The target was an archease-like protein. Its binding site combined a helical face, carrying aromatic and acidic side chains, with neighbouring loops and strands.

Target sequence: MEVEFSRENFLLPEMKYEYLDHTADVQIHGWGSSLKEAFEQCGVAMFGYMTELDYVSVEQCFEIEAHGDDLESLLFHFLDELLFLFSAEPYLVCKKLEITKFDVENFEISCHCYGEPFELGKHPQGTEVKAITYSAMQIIQDVEASNYEVFVIIDI

Starting design, an 88-residue minibinder: QHPFGGAEDLLLYAFEKFEEAYRRVREELASGGGRVSEEDRQAYASFADRARRFARIVLKRPEYADNAELYRAILERIDEAERILAAQ

Predicted complex (target, then binder):
């Protein structure tokens, strides 16, 4: 569902993710000072593998919702909803993600997804992400250090 | 215009992964004292949902009309698998 937002003073977060080699697949490592931030970083990293985010403008915002039965399935479905946004209409390449509801008791996410539709000739083609996997998925919560990390293997 | 394969390719990929997960779930039920790992159960459910979502998209597009029987068969296969597992 498309939502309205203000472009004035629009800020992008710093990059808190990396890609790790994993045989024929790739592992995304995202982190942050909150679990919310680690999830957001992991999602942006997925799009950064499929294109170069420096070429993506923030023109539209869409809202998604995801549900899980535990934190791992919540992360899985969150990423899968983002991938679906790119894989079907509106074909959105997300440059920034802002989780607006993060309910860890009921495993629910609402997220604002900022970016624009993928456009041949504007956005470089990277590597297609075909699916999210549960393989080697890790969610690390170091509350004392305010350090939260996620590891997700994506099929390419 | 989408830069990669598109909805049909993603449908077929998700269905392949669904069938792999379904096979593992069936094997675990047959040999593991009726227990299914949470990972395999989640993969089965997630790929079923993803395959259904893409099947509905391709069934609405006229450029895929010649293969509509295949896409409906995929939906029925997923429904059949769920009925079989529910009887367990």
């Amino acid at each position: 569902m498309e939502v309205e937002f203000s472009r004035e003073n629009f800020l992008l977060p710093e990059m808190k993710y990396e890609y790790l080699d994993h045989t024929a697949d790739v592992q995304i490592h995202g982190w942050g000072s909150s679990l919310k931030e680690a999830f957001e970083q992991c999602g942006v990293a997925m799009f950064g593998y499929m294109t170069e985010l420096d070429y993506v403008s923030v023109e539209q915002c869409f809202e998604i919702e995801a549900h899980g039965d535990d934190l791992e399935s919540l992360l899985f479905h969150f990423l899968d909803e983002l991938l679906f946004l790119f894989s079907a209409e509106p074909y959105l390449v997300c440059k920034k993600l802002e989780i607006t509801k993060f309910d860890v008791e009921n495993f629910e996410i609402s997220c604002h997804c900022y970016g624009e539709p993928f456009e041949l000739g504007k956005h470089p083609q990277g590597t297609e992400v075909k699916a999210i996997t549960y393989s080697a998925m890790q969610i690390i919560q170091d509350v004392e250090a305010s350090n939260y990390e996620v590891f997700v293997i994506i099929d390419i | 215009q989408h830069p990669f394969g598109g909805a049909e390719d993603l449908l077929l990929y998700a269905f392949e992964k669904f069938e792999e997960a379904y096979r593992r779930v069936r094997e675990e039920l047959a040999s593991g004292g009726g227990r299914v790992s949470e990972e395999d159960r989640q993969a089965y459910a997630s790929f079923a949902d993803r395959a259904r979502r893409f099947a509905r998209i391709v069934l609405k597009r006229p450029e895929y009309a010649d293969n509509a029987e295949l896409y409906r068969a995929i939906l029925e296969r997923i429904d059949e698998a769920e009925r079989i597992l529910a009887a367990q």

Every structure here was computed, and every binding outcome was inferred from those structures rather than measured.

Three parts of the starting binder met the site. Its N-terminal loop lay against target Phe86, its first helix passed target Lys130 and Asp155, and its second helix ran along target Phe76, Asp80 and Phe84. Each trial mutated the running best, initially the starting design, and was compared with it.

## Trial 1: Lys17His

Lys17His, in the binder's first helix, was predicted to impair binding and was dropped. The lysine had only grazed target Asp155, and the mutant could not be placed reliably on the target. Histidine is shorter and usually neutral, so it may have given up an attraction to that acid.

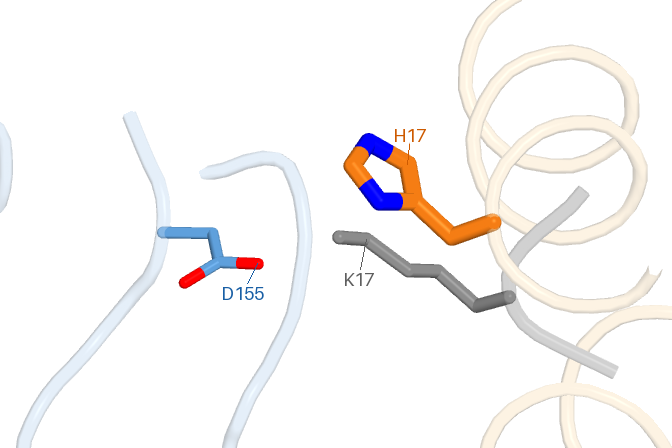
Lys17His is shown near target Asp155, with the old side chain gray, the new one orange and the target's residues blue. In every panel, a dashed line is a polar contact in that particular model; a bond that most other predictions lack is treated as absent in the text.

## Trial 2: Phe4Ala + Gln42Glu

Phe4Ala + Gln42Glu gave a predicted loss, and neither mutation was kept. In the binder's N-terminal loop, Phe4 had nestled among target Met50, Phe86, Thr127 and Glu128, while Gln42 in the second helix had rested on target Tyr134. The mutant had no dependable binding arrangement. Removing a well-surrounded ring was a plausible cause, but its effect could not be separated from that of the new charge.

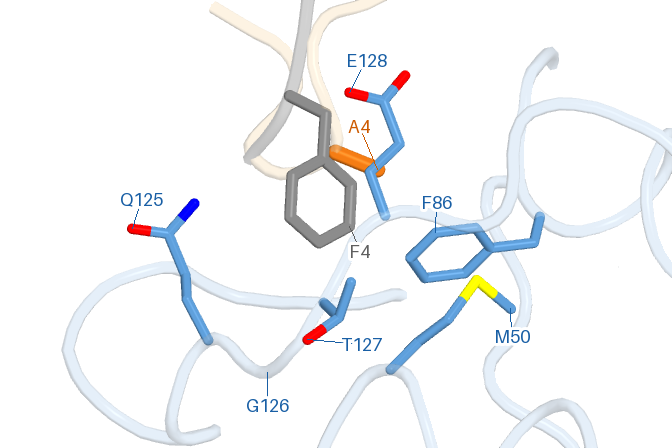
Phe4Ala is shown with target Met50, Phe86 and the loop from Gln125 to Glu128.

## Trial 3: Lys17Gly

Lys17Gly brought a predicted loss, leaving the starting design as the running best. The model again found no convincing placement. Glycine has no side chain to reach target Asp155 and tends to destabilize helices, although removal of the long, positive side chain was the simplest explanation covering both replacements of Lys17.

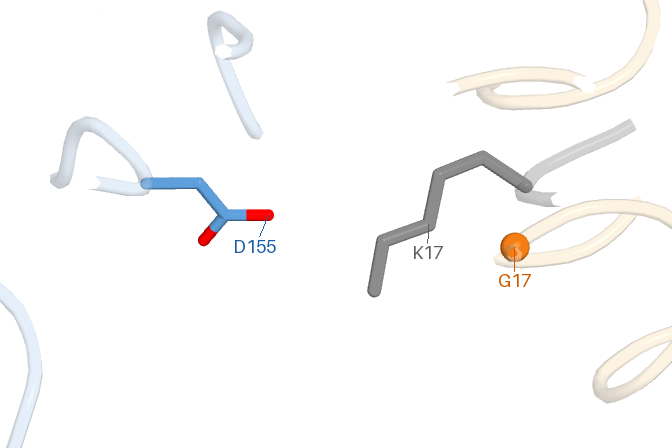
Lys17Gly is shown beside target Asp155.

## Trial 4: Ala43Met + Ser46Phe

Ala43Met + Ser46Phe, both in the second helix, was predicted to impair binding and was discarded. Binder Ala43 had made no consistent contact, whereas Ser46 had sat against target Phe76. Two larger side chains may have crowded this face, but the mutant's position was too uncertain to show a clash or implicate either one.

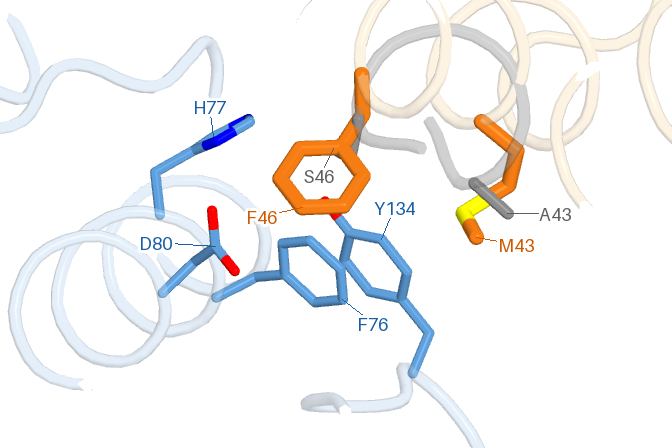
Ala43Met + Ser46Phe is shown with target Phe76, His77, Asp80 and Tyr134.

## Trial 5: Gln42Leu

Gln42Leu produced a predicted gain and became the running best. This second-helix position lay against target Tyr134 both before and after, so the benefit probably came from offering the ring a suitably shaped hydrocarbon instead of a polar amide. Elsewhere, binder Arg50 stopped pressing against target Asp80, and binder Asp49 came close to that same acid, a potential repulsion that did not cancel the gain.

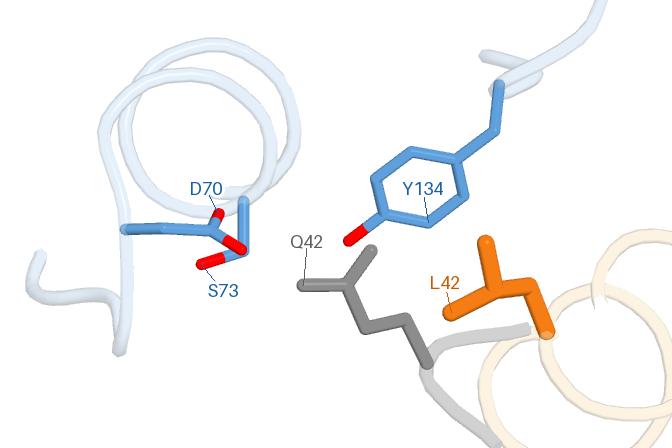
Gln42Leu is shown with target Asp70, Ser73 and Tyr134.

## Trial 6: Leu10Gln + Arg61Met

A predicted loss followed Leu10Gln + Arg61Met, and the pair was set aside. First-helix Leu10 had touched target Ser87 and Lys130; glutamine hydrogen-bonded to target Ser87 and Glu128 but gave up the Lys130 contact. In a binder loop, Arg61 had hydrogen-bonded to target Tyr91, while methionine found no lasting partner. Either change could have been responsible, since new hydrogen bonds do not always repay the cost of taking polar groups out of water.

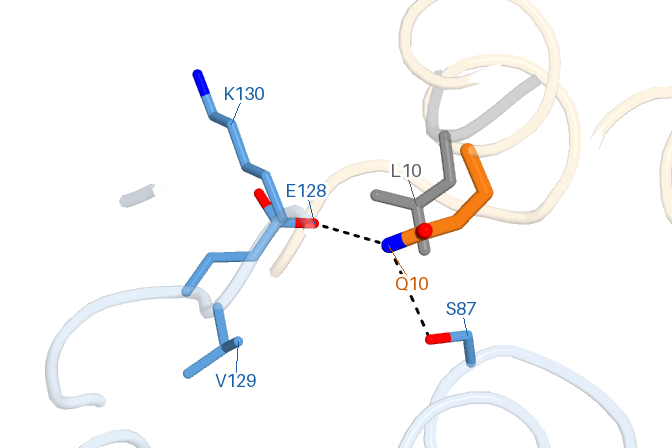
Leu10Gln is shown with target Ser87, Glu128, Val129 and Lys130.

## Trial 7: Tyr13His

Tyr13His, in the first helix, was predicted to improve binding and was carried forward with Leu42. Both rings lay against target Lys130 and Asp155, and both hydrogen-bonded to the aspartate. The contacts therefore did not explain the gain, though the smaller ring may have fitted this charged patch more comfortably.

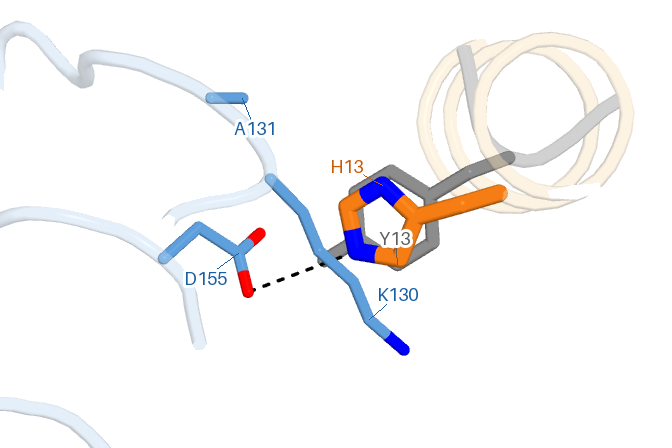
Tyr13His is shown with target Lys130, Ala131 and Asp155.

## Trial 8: Glu39Leu + Arg50Lys

Glu39Leu + Arg50Lys yielded a predicted gain, and both second-helix mutations joined the running best. Position 39 traded a hydrogen bond with target Ser135 for nonpolar contact with target Tyr134. Lys50 preserved arginine's salt bridge to target Asp80 and its hydrogen bond to the backbone of target Lys130, but no longer touched target Ala131.

Binder Ser46 also settled against target Tyr134, and binder Phe47 against target Phe76. Fuller coverage of these rings may have helped, although neither mutation was tested alone.

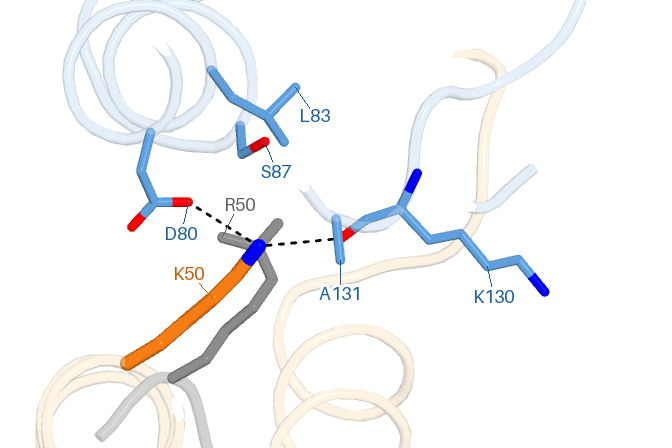
Arg50Lys is shown with target Asp80, Leu83, Ser87, Lys130 and Ala131.

## Trial 9: His13Gln

His13Gln caused a large predicted loss, so histidine stayed. Its ring had rested on target Lys130 and Asp155 and hydrogen-bonded to the latter, whereas the glutamine variant had no trustworthy placement. Glutamine can also donate hydrogen bonds, which suggested that this ability alone was insufficient and that ring shape mattered.

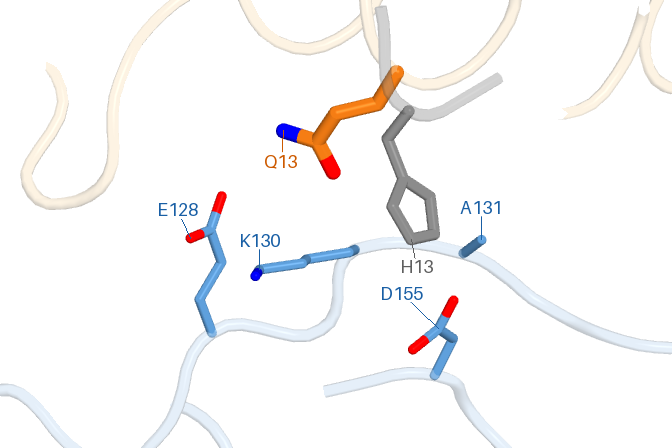
His13Gln is shown with target Glu128, Lys130, Ala131 and Asp155.

## Trial 10: Ala7Ile + Ser46Asp

Ala7Ile + Ser46Asp was predicted to impair binding severely and was rejected. In the first helix, Ala7 had lacked a regular partner, while isoleucine reached target Phe84 and Ala88 and formed a backbone-to-backbone hydrogen bond with target Ser87. Binder Asp46 remained against target Phe76 and Tyr134 but lost serine's hydrogen bonds to target His77 and Tyr134.

Binder Lys50 also lost its bond to the target backbone, and binder Phe54 left target Ser87. This trial alone could not apportion the damage.

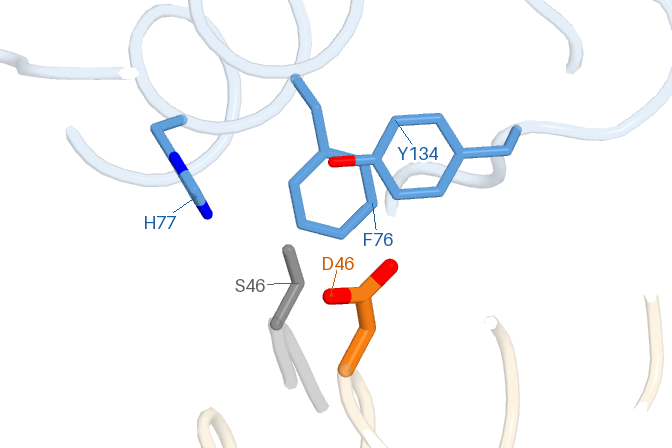
Ser46Asp, one mutation of the pair, is shown with target Phe76, His77 and Tyr134.

## Trial 11: Ser46Asp

Ser46Asp by itself gave a large predicted loss and was not kept. This time aspartate retained the hydrogen bonds to target His77 and Tyr134, but no longer sat snugly on the tyrosine. Binder Phe47 parted from target Phe76, as did binder Phe4 from target Gln125. Aspartate was thus sufficient for a loss like that of trial 10, possibly because a carboxylate is costly to bury beside aromatic rings on an already acidic face.

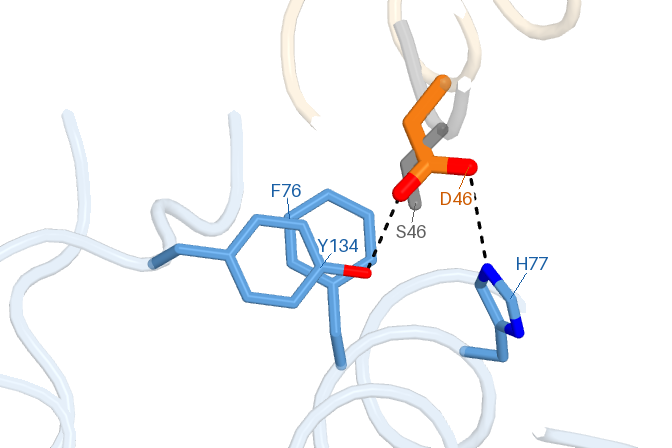
Ser46Asp is shown as a single mutation with target Phe76, His77 and Tyr134.

## Trial 12: Asp9Glu

Asp9Glu left predicted binding essentially unchanged, and the running best kept its aspartate. That first-helix residue had made no persistent contact. The longer glutamate formed a salt bridge with target Lys130 but also approached target Glu128, so attraction and repulsion may have cancelled.

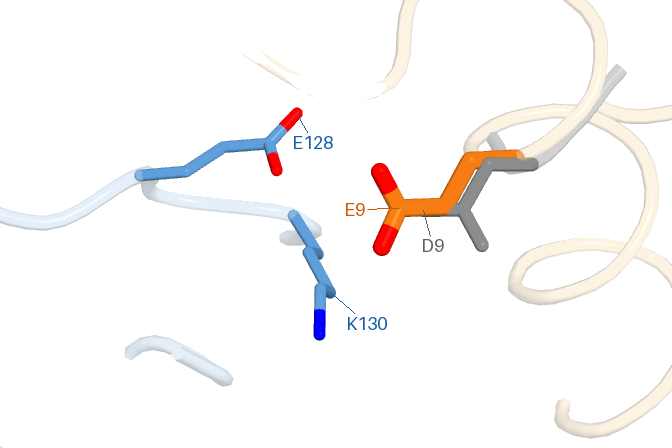
Asp9Glu is shown with target Glu128 and Lys130.

## Trial 13: Ser46Tyr

Ser46Tyr led to a predicted loss, and serine was retained. Tyrosine contacted target Phe76, Asp80 and Ala131, hydrogen-bonding to Asp80 and the backbone of target Ile132 instead of target His77 and Tyr134. Meanwhile, target Asp155 lost both its packing with binder His13 and a salt bridge with binder Lys17. The bulky ring seemed to win local contacts at the expense of the first helix.

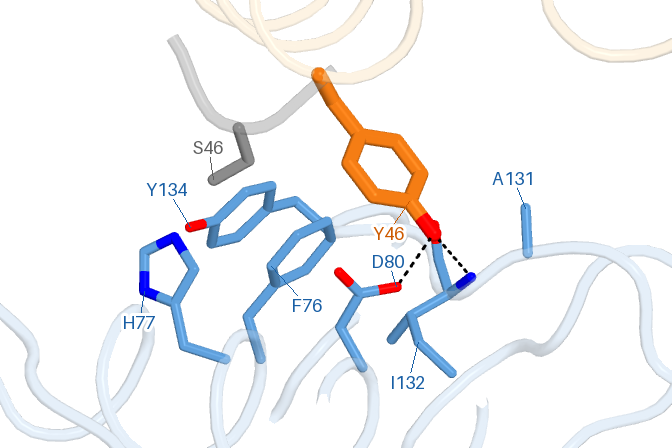
Ser46Tyr is shown with target Phe76, His77, Asp80, Ala131, Ile132 and Tyr134.

## Trial 14: His13Lys

His13Lys was predicted to impair binding and went no further. Lysine still touched target Lys130 and Asp155, and replaced the hydrogen bond to the aspartate with a salt bridge. Despite some added contacts elsewhere, binder Ser46 and Phe47 lost their packing against target Tyr134 and Ala131, respectively. A flexible, charged chain apparently could not substitute for the compact ring.

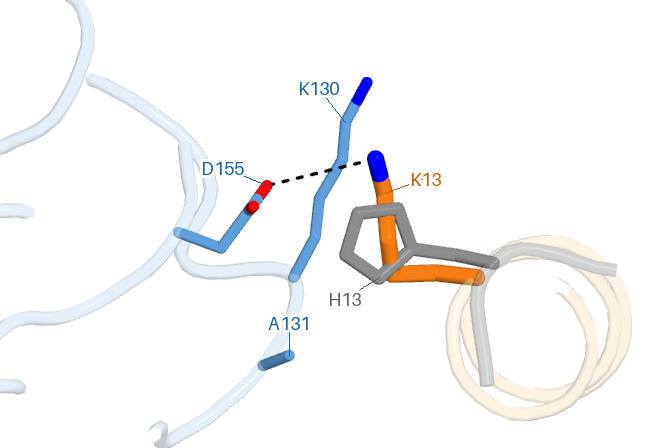
His13Lys is shown with target Lys130, Ala131 and Asp155.

## Trial 15: Leu42Ile

Leu42Ile resulted in a large predicted loss, so leucine remained. Both isomers touched target Ser73 and Tyr134, but with isoleucine, binder Ser46 no longer rested on Tyr134 and binder Phe47 came away from target Phe76. Isoleucine branches closer to the backbone and may have altered how the second helix sat, although these few changes did not fully explain the size of the loss.

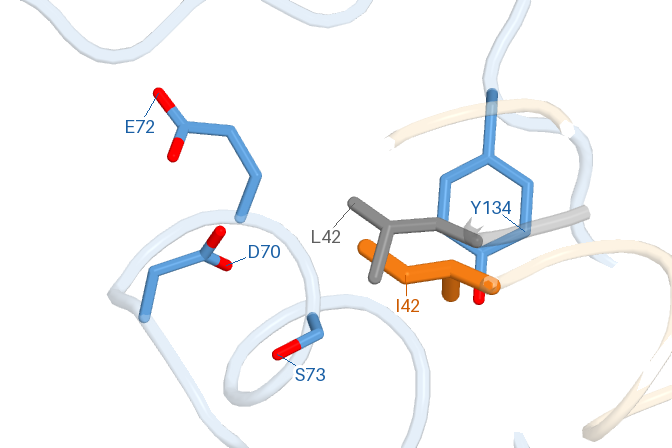
Leu42Ile is shown with target Asp70, Glu72, Ser73 and Tyr134.

## Trial 16: His13Ala

With His13Ala came a predicted loss, and the running best stood. Alanine touched target Lys130 but neither reached nor hydrogen-bonded to target Asp155. Binder Phe47 and Phe54 also lost contacts, while binder Leu10 gained some. Together, the variants at position 13 suggested a preference for a small, hydrogen-bonding ring, though the contacts left unclear why glutamine fared worse than alanine.

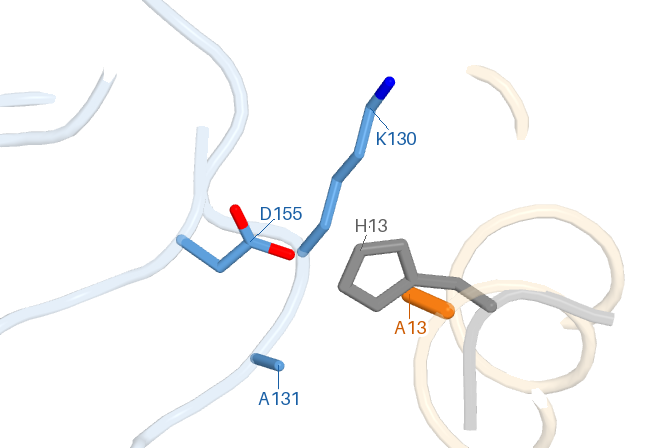
His13Ala is shown with target Lys130, Ala131 and Asp155.

## Trial 17: Ala7Ile + Glu38Arg

Ala7Ile + Glu38Arg was predicted to improve binding, and both mutations were kept. In the second helix, Glu38 had placed a negative charge near target Asp70, whereas arginine formed salt bridges with target Asp70 and Glu72. Binder Ile7 only brushed target Phe84, Ser87 and Ala88. As in trial 10, binder Lys50 lost its bond to the target backbone and binder Phe54 left target Ser87. Turning repulsion into attraction was a plausible benefit, but neither mutation was isolated, so the gain belonged to the pair.

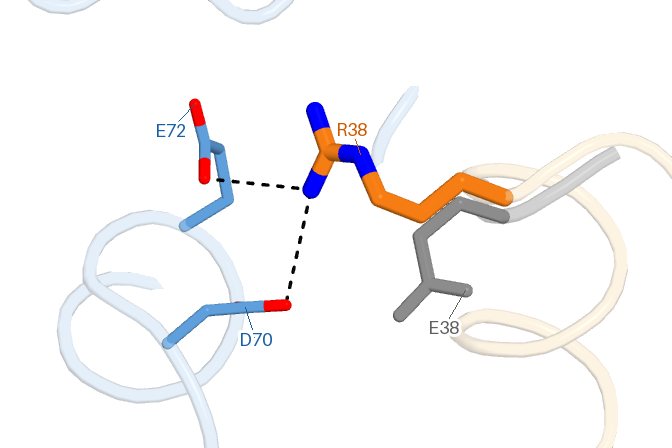
Glu38Arg is shown with target Asp70 and Glu72.

## The overall best design

The design from trial 17 was the overall best, with a large predicted gain over the start and a confidently modelled interface. It carried Ala7Ile + Tyr13His + Glu38Arg + Glu39Leu + Gln42Leu + Arg50Lys.

Final sequence: QHPFGGIEDLLLHAFEKFEEAYRRVREELASGGGRVSRLDRLAYASFADKARRFARIVLKRPEYADNAELYRAILERIDEAERILAAQ

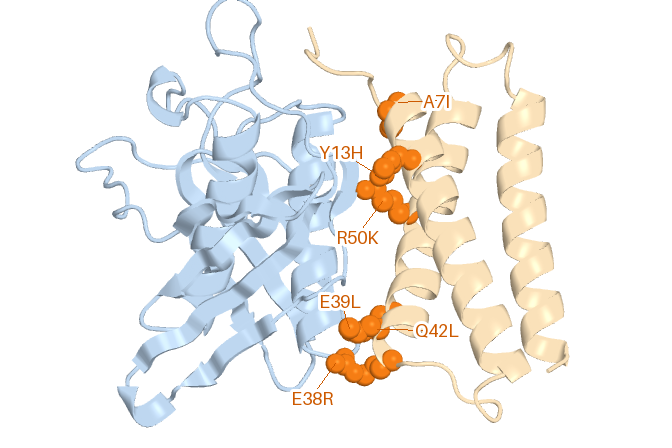
The final complex is shown with the target pale blue, the binder pale orange and the side chains that differ from the start as orange spheres.

## What this target wants from a binder

The predictions favored close nonpolar coverage of the target's aromatic residues. Binder Pro3 and Phe4 covered target Phe86, binder Phe54 and Ile57 met target Phe84, and binder Phe47 met target Phe76. Leucines at binder positions 39 and 42 lay on target Tyr134, while a small, neutral serine at 46 hydrogen-bonded to that tyrosine and to target His77.

Around these contacts, the models preferred partners for the target's acids: binder Arg38 for Asp70 and Glu72, Lys50 for Asp80, Arg53 for Glu81, and Lys17 for Asp155. At binder position 13, also facing Asp155, histidine outperformed every alternative tried. Support was most direct at positions 13, 17, 42 and 46, where single mutations changed the outcome; the rest relied on paired mutations or modelled contacts.

The predictions argued against acidic or bulky residues at binder position 46, isoleucine at 42, replacing His13 or Lys17 and, less certainly, trimming Phe4. An added hydrogen bond or salt bridge did not ensure a predicted gain, particularly when it came with a nearby like charge or with lost packing elsewhere.